The target is an Fe2OG dioxygenase domain-containing protein from the Terrabacteria group. The site considered here spans a short strand and the loops and helices around it, a surface of aromatic rings, prolines and scattered charges.

Target sequence: MKEQPIVLHAEPFVAQYEQIITPAECRELIELAKQHIQPAQFFGHTGERKSDFTWLPHYSYGIVSRVSERIASIMTLPLNHAEPLQAARYEVGGKFDAHMDCYNTGTEYGRERVEHGGQRIYTAILYLNVVEAGGETVFPSLNLTVTPSEGKLLIFENCKRGTNEPHPLSMHEGCAVHEGEKWIATLWFREKPQY

The starting design is an 86-residue minibinder: EEAVYAQDPDDPFAQYLIYLERAFPRLLKSDDEEESIERFRAEAIPAALAEVARMGSDDPDAAARFIENALPFIDAMIDAYRRRRR

Co-folded model of the target and the binder:
């Protein structure tokens, strides 16, 4: 039986699900991620993203496959269309400035990615902990604010319905963390199978 | 108004992991578990070096760090394969 979403917006579709994994699963994933995370600068980011993160293959560690398969099942999407699970930590001052998740086909890099694996059509963000202050996900064009909570899943469309064209209203930001820390795990679902 | 695409320079490592997940089923076709694992290892490391070369970095430390970050996942995928065969 599929879990029932809380629908926040119809087009682009934005919805959340409460507690899709247990607190123990959240902790297990955090402990695994701690062994692998690197600062965003290691991956070429600058001041627009202040976080530490890593990628985790779907079928490597048991917790990764369980979480990734759970998300894909909830979304009724094939997991092999998703990029590896990205686990990220935001400390105080950690943020991710407003952006769209789609690859930019105005660049050769973006065109190559879309050509080989398709555009990012859905984003799934799994919140792994409660943030004492800050760290909300905000969609400024939709006037939506999503507050982190343990095991909450946020899903949204990145593209205009029925196309691979970026939806400008999907623009979102990870607001600065003011107190505590924020852990999330993200899956990006592409148009085509990745494996 | 100032819509900005995610700059995703970390995509090369993600693409490498996708490659590993794509290669994994193809390389594990042998009934001989150790032969299958050997083939996977033999392909996984050169693929990482190829991805580093594709990135265009001349920094040998960048290649070493990429490989060092990849090794735990290669091992974890092999362990997952063994668990499924049990």
């Amino acid at each position: 039986m599929k879990e029932q979403p809380i629908v926040l917006h119809a087009e682009p579709f934005v919805a959340q699900y409460e507690q899709i994994i247990t607190p123990a699963e959240c902790r297990e994933l955090i402990e695994l991620a701690k062994q692998h995370i690197q600062p965003a600068q290691f991956f070429g980011h600058t001041g627009e993203r202040k976080s530490d993160f890593t990628w985790l293959p779907h079928y490597s560690y048991g917790i990764v496959s369980r979480v990734s398969e759970r998300i894909a099942s909830i979304m009724t999407l094939p997991l092999n269309h998703a990029e590896p699970l990205q686990a990220a930590r935001y400390e105080v001052g950690g943020k991710f400035d407003a952006h769209m998740d789609c690859y930019n086909t105005g660049t050769e890099y973006g065109r190559e990615r879309v050509e080989h694996g398709g555009q990012r059509i859905y984003t799934a963000i799994l919140y792994l902990n409660v943030v004492e202050a800050g760290g909300e996900t905000v969609f400024p064009s939709l006037n939506l604010t999503v507050t982190p909570s343990e095991g909450k899943l946020l899903i949204f469309e990145n593209c205009k319905r029925g196309t691979n064209e970026p939806h400008p209203l999907s623009m979102h930001e990870g607001c600065a963390v003011h107190e505590g820390e924020k852990w999330i795990a993200t899956l990006w679902f592409r148009e085509k199978p990745q494996y | 108004e100032e819509a900005v695409y995610a700059q995703d320079p970390d995509d090369p490592f993600a693409q490498y992991l996708i490659y590993l997940e794509r290669a994994f089923p193809r390389l594990l076709k042998s009934d001989d578990e150790e032969e299958s694992i050997e083939r996977f290892r033999a392909e996984a490391i050169p693929a990482a070096l190829a991805e580093v070369a594709r990135m265009g970095s001349d920094d040998p430390d960048a290649a070493a760090r990429f490989i060092e970050n990849a090794l735990p996942f290669i091992d974890a995928m092999i362990d997952a394969y063994r668990r499924r065969r049990r």

All structures and outcomes here come from prediction, not from an assay.

The binder's N-terminal loop runs along target M100, helix 1 lies across target W55, P57 and P84, and helix 3 meets target H36, S60 and Y61. Each design is compared with its parent, the best design so far.

## Design 1: E21R

When E21R is applied, contact with the target should weaken sharply. In helix 1, the parent's glutamate rests against target P57, H58 and Y195 and hydrogen-bonds to the backbone of H58 and Y59. Arginine may be too long, or unsuitably charged, for this niche, but the variant cannot be placed reliably.

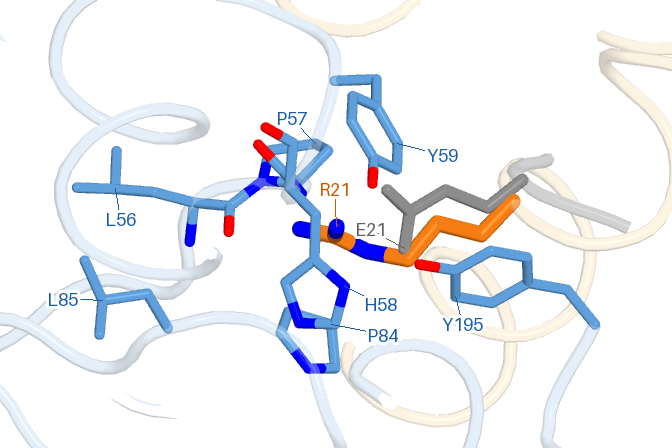
E21R laid onto the parent's pose near target P57, H58 and Y195, with the old side chain gray, the new orange and target residues blue. Throughout, dashed lines are the polar contacts of just the one model drawn; a bond that most other predictions lack is treated as absent in the text.

## Design 2: E2V/M77Q

E2V/M77Q probably impairs binding severely. Loop residue E2 has no stable partner, while M77 in helix 3 touches target S60. That casts suspicion on M77Q, although the pair is not separated and its binding geometry is uncertain.

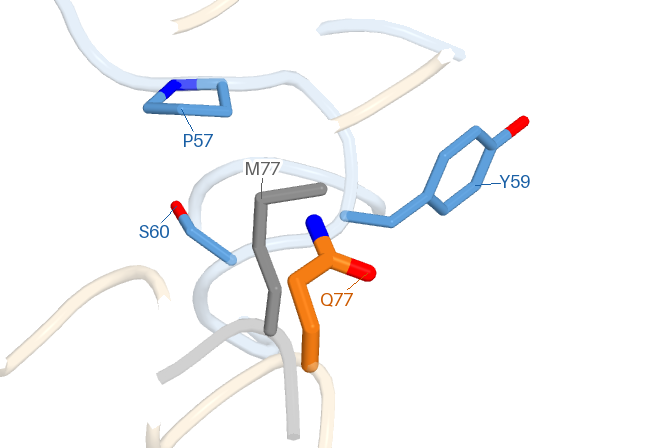
M77Q beside target P57, Y59 and S60.

## Design 3: D11T/A14S

Calculations indicate that D11T/A14S strongly disfavors complex formation. In helix 1, threonine forms a hydrogen bond to target Y109, which aspartate only grazed, and serine keeps alanine's contact with target W55. These contacts do not explain the loss.

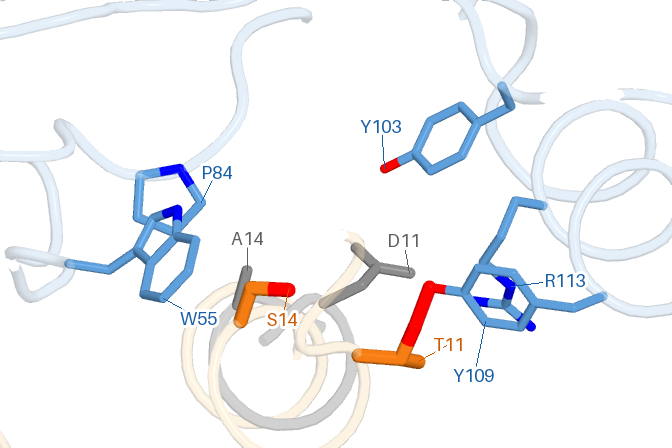
D11T/A14S with target W55, Y109 and R113.

## Design 4: P9E/N69R

Under P9E/N69R, the interface is predicted to become stronger. Loop position 9 trades packing on target G44 and H45 for glancing contacts with F42, F53 and Y109. In helix 3, the longer arginine settles against target Q38, which asparagine hardly reached. Either replacement could be responsible, and both enter the new parent.

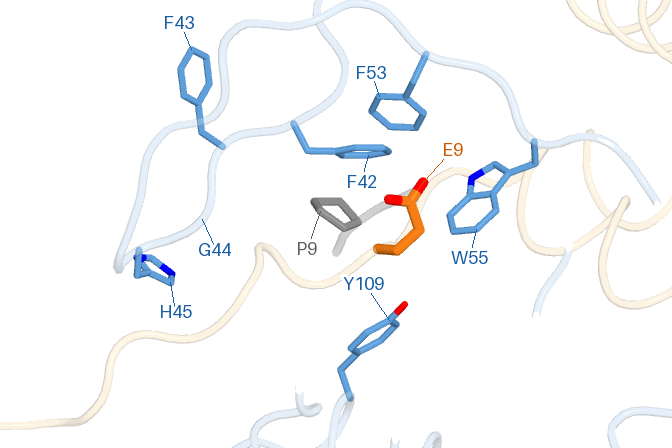
P9E among target F42, G44, H45, F53 and Y109.

## Design 5: Q15Y/L17N

With Q15Y/L17N, binding is expected to weaken. Position 15 in helix 1 moves its hydrogen bond from target R113 to Y109 and lies against both. N17 keeps leucine's neighbors and bonds to the backbone of target W55, but helix 3 loses contacts with target P57 and S60. The local gains apparently fail to compensate, and the parent stays.

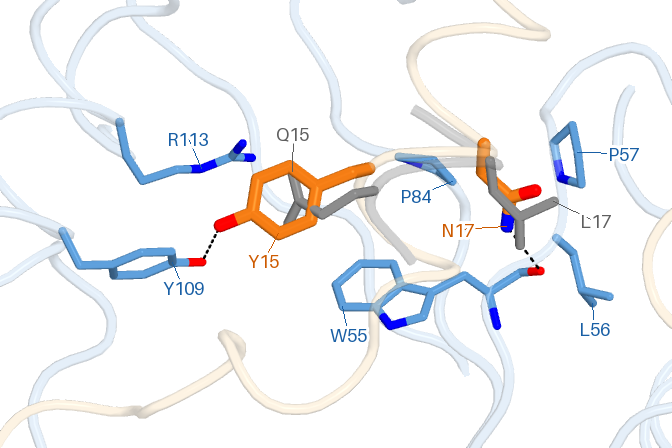
Q15Y/L17N with target W55, P57, Y109 and R113.

## Design 6: E9I/A76L

E9I/A76L probably impairs binding. Isoleucine gives the loosely engaged position 9 a contact with target Y103, and leucine retains alanine's partners, target S60 and Y61. However, binder F73, M77 and R84 lose contacts along target Y59 to Y61, suggesting that leucine's bulk may hold helix 3 away.

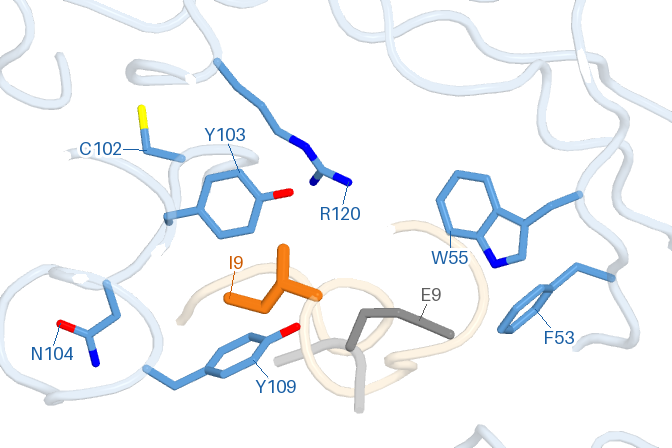
E9I near target F53, Y103 and Y109.

## Design 7: A6T/D8Y

By calculation, A6T/D8Y disfavors the complex. Loop position 8 leaves target Y109 for W55 and E83, while position 6 loses its backbone hydrogen bond to target M100. Either the branched threonine or the large ring may draw the loop out of alignment.

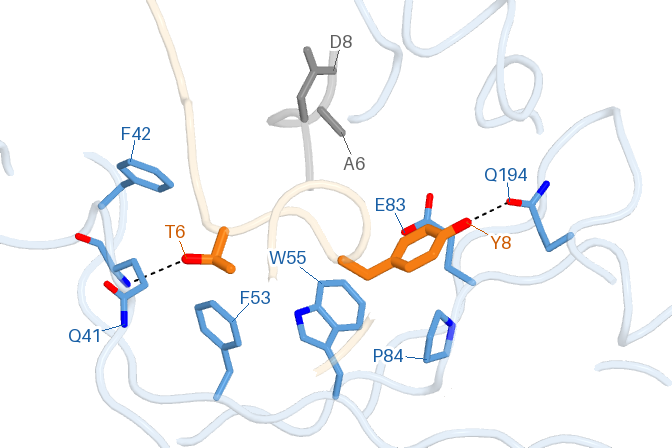
A6T/D8Y near target W55 and E83, with the parent laid onto the new pose.

## Design 8: V4Y

Under V4Y, the modelled interface becomes neither stronger nor weaker. Valine's contact with target H99 disappears, but the backbone hydrogen bond to M100 survives. This loop position seems to work mainly through its backbone. The parent keeps valine.

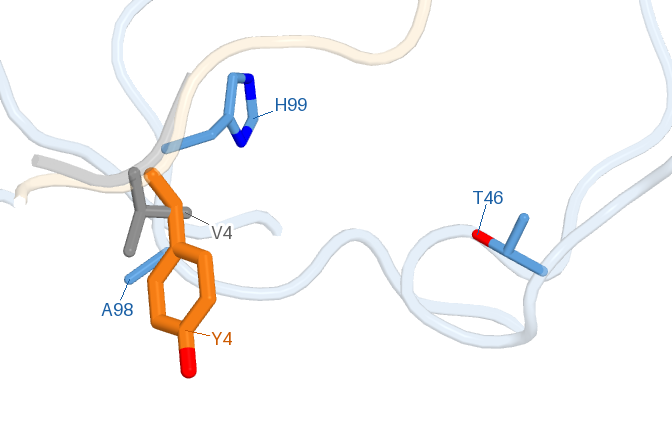
V4Y beside target T46, A98 and H99.

## Design 9: L17N

When L17N is applied alone, contact with the target should weaken. Leucine packs against target W55 and P57. Asparagine touches P57 and P84 but exchanges the W55 packing for a bond to its backbone, and helix 3 loses the same contacts as in design 5. Both results suggest that a small amide is a poor substitute for hydrocarbon among these rings.

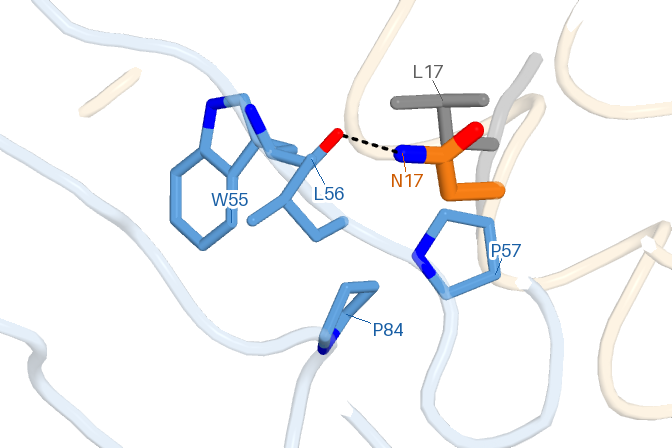
L17N with target W55, L56, P57 and P84.

## Design 10: Y5E/E21Q

Y5E/E21Q probably makes little difference to binding. Tyrosine's broad contact with target M100, C102, Y103, N104 and P166 gives way to glutamate's with Y103 and Y109. The binder shifts, and its loop loses the backbone bonds to target M100. Meanwhile, Q21 adds packing on target P84 and hydrogen bonds to H58 and the A82 backbone. Gains and losses may cancel, and neither replacement is kept.

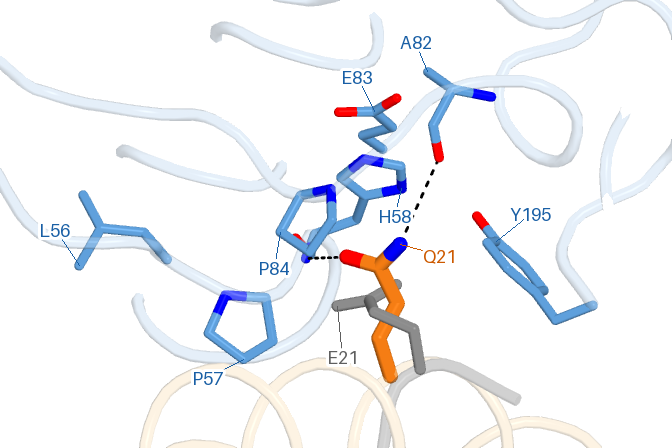
E21Q among target H58, A82, P84 and Y195.

## Design 11: M77T

Calculations indicate that M77T favors complex formation. Methionine leans on target P57 and S60, whereas threonine hydrogen-bonds to S60, and its compact shape may suit the close approach of helix 3. Binder R83 and R84 lose contacts, but D10 now reaches target F53 and W55, and binder D11 bonds to target Y109. This design becomes the parent.

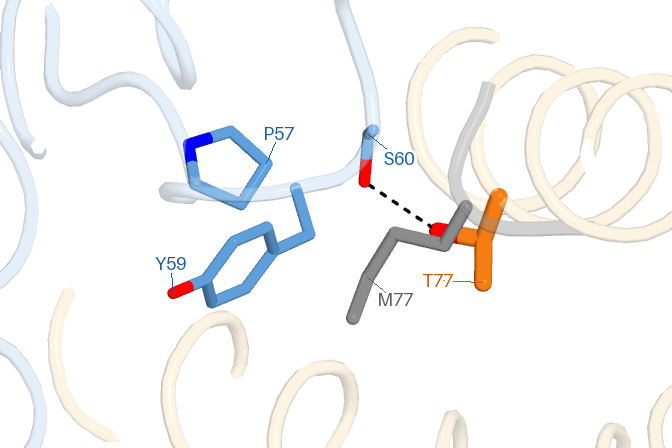
M77T beside target P57, Y59 and S60.

## Design 12: A14S/I18E/A76V/R83F

Under A14S/I18E/A76V/R83F, the interface is predicted to become much weaker. S14 only brushes target W55, where alanine sat against both W55 and P84. E18 stays on target P84 and forms a salt bridge with R113, but loses Q194 and approaches the like-charged E83. In helix 3, V76 keeps alanine's partners and F83 finds none. The binder shifts, losing the contacts of D10 and D11. Added polarity on helix 1 is a plausible cause, though not an isolated one.

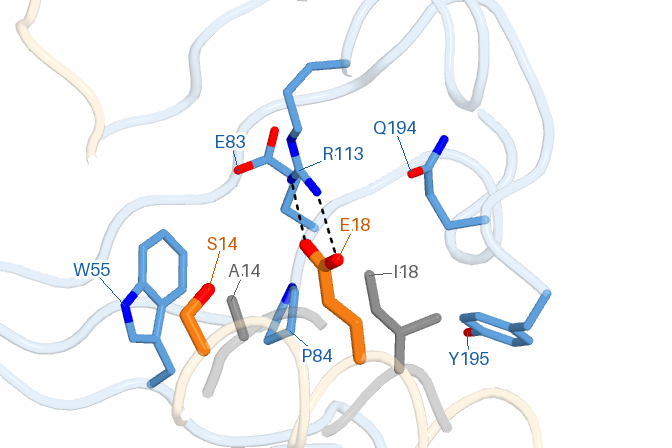
A14S/I18E with target W55, E83, P84 and R113.

## Design 13: E2K/A3L/E21M/A42E

With E2K/A3L/E21M/A42E, binding is expected to strengthen. L3 covers target M100 and P168, where alanine only skimmed M100. M21 gives up glutamate's hydrogen bond but keeps its packing and adds target P84. K2 hardly reaches target M171, and E42 in helix 2 makes no lasting contact, so added nonpolar packing is the likeliest explanation. Binder T77 loses its bond to target S60 as binder R83 regains one to that residue's backbone. All four replacements carry forward.

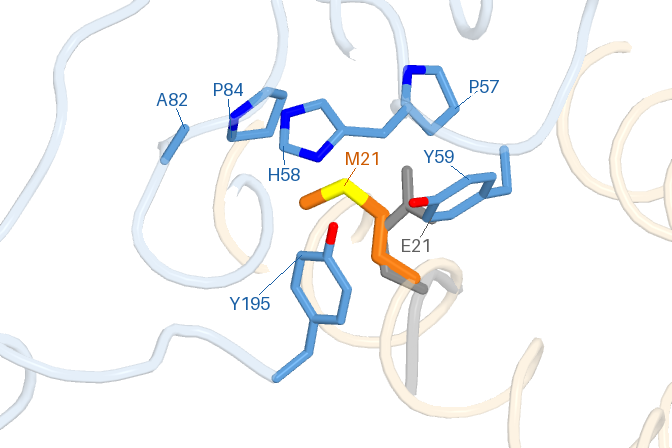
E21M among target P57, H58, P84 and Y195.

## Design 14: D8I/D10Q/M21L/R83E

D8I/D10Q/M21L/R83E probably impairs binding severely. In the parent, D8 forms a salt bridge with target R120, D10 bonds to target W55, M21 fills the niche by target P57, and R83 bonds to target S60. With all four altered, no dependable arrangement emerges, and the loss cannot be assigned to any one.

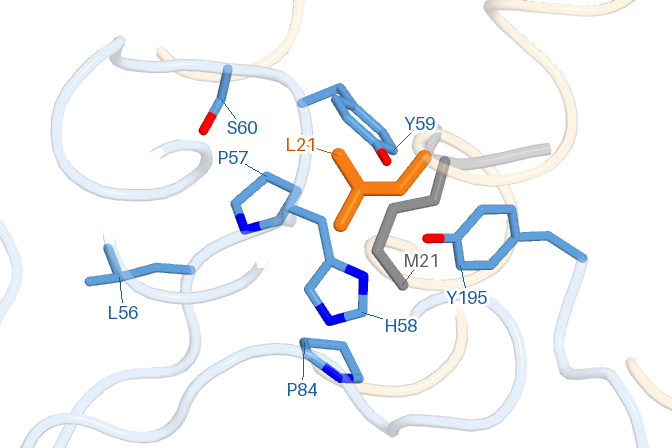
M21L laid onto the parent's pose near target P57, H58, P84 and Y195.

## Design 15: Y5S/I18K

By calculation, Y5S/I18K disfavors the complex. Serine replaces tyrosine's extensive packing with a hydrogen bond to the backbone of target C102. Lysine retains isoleucine's contact with target P84 but brings positive charge near R113 and R190. The binder shifts, and its L3 and D10 lose contacts. Lost packing and repulsion may both contribute.

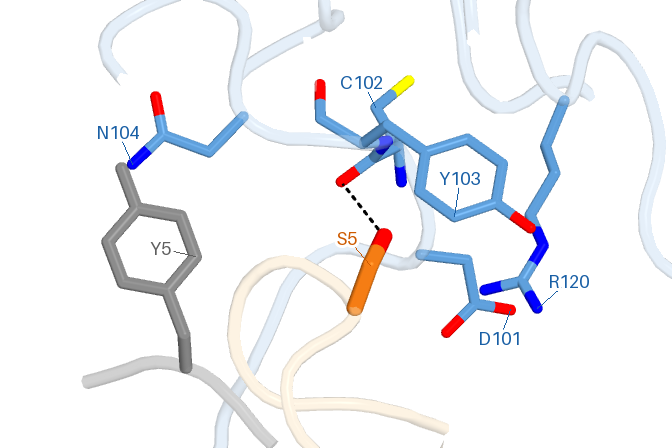
Y5S near target C102, Y103 and N104, with the parent laid onto the new pose.

## Design 16: R65N

Under R65N, the predicted interface stays about as strong. Neither side chain engages the target from this position in helix 3, and the parent is retained.

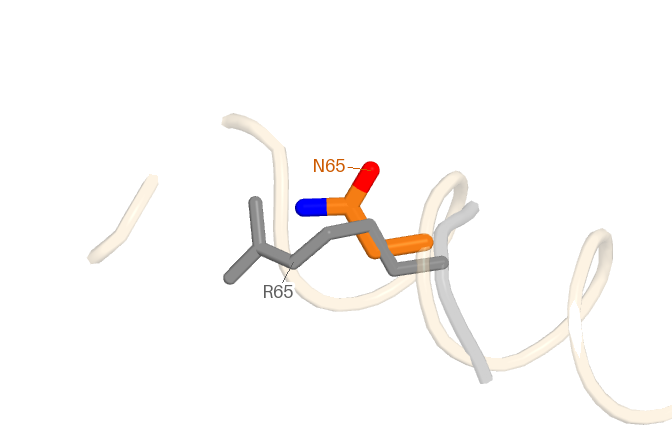
R65N, with no target residue close enough to draw.

## What the target wants

The best design is design 13, which carries E2K/A3L/P9E/E21M/A42E/N69R/M77T and is predicted to bind far better than the start.

Final sequence: EKLVYAQDEDDPFAQYLIYLMRAFPRLLKSDDEEESIERFREEAIPAALAEVARMGSDDPDAAARFIERALPFIDATIDAYRRRRR

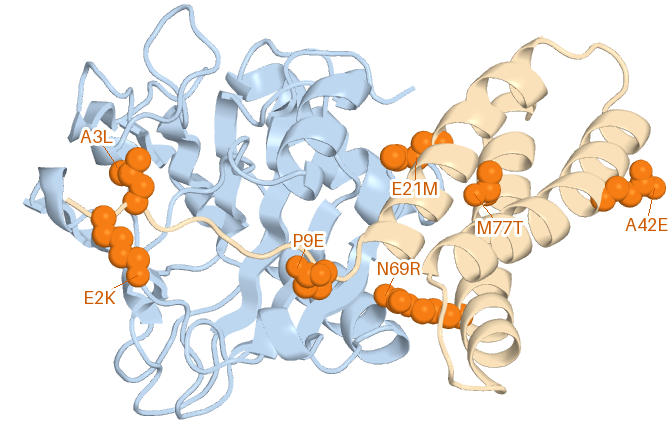
The final complex, with the target pale blue, the binder pale orange and side chains that differ from the start as orange spheres.

The predictions favor a binder loop whose backbone pairs with target M100 through positions 4 and 6, with leucine at 3 and tyrosine at 5 supplying broad packing. The best design also sets D8 and D11 against target R120 and R113, and D10 against target W55.

On helix 1, they favor a nonpolar face toward target W55, P57 and P84: alanine at 14, leucine at 17 and isoleucine at 18, though only position 17 is tested alone. Position 21 accommodates the unbranched methionine, glutamate or glutamine. On helix 3, F73 covers target L56 and P57, and compact residues, alanine at 76 and threonine at 77, suit the approach to target S60.

The clearest things to avoid are arginine at 21 and asparagine at 17. Combined replacements also argue against either charge at 18, serine at 14 and extra bulk at 76. A new hydrogen bond is not enough to improve predicted binding here, and must be weighed against the packing it displaces.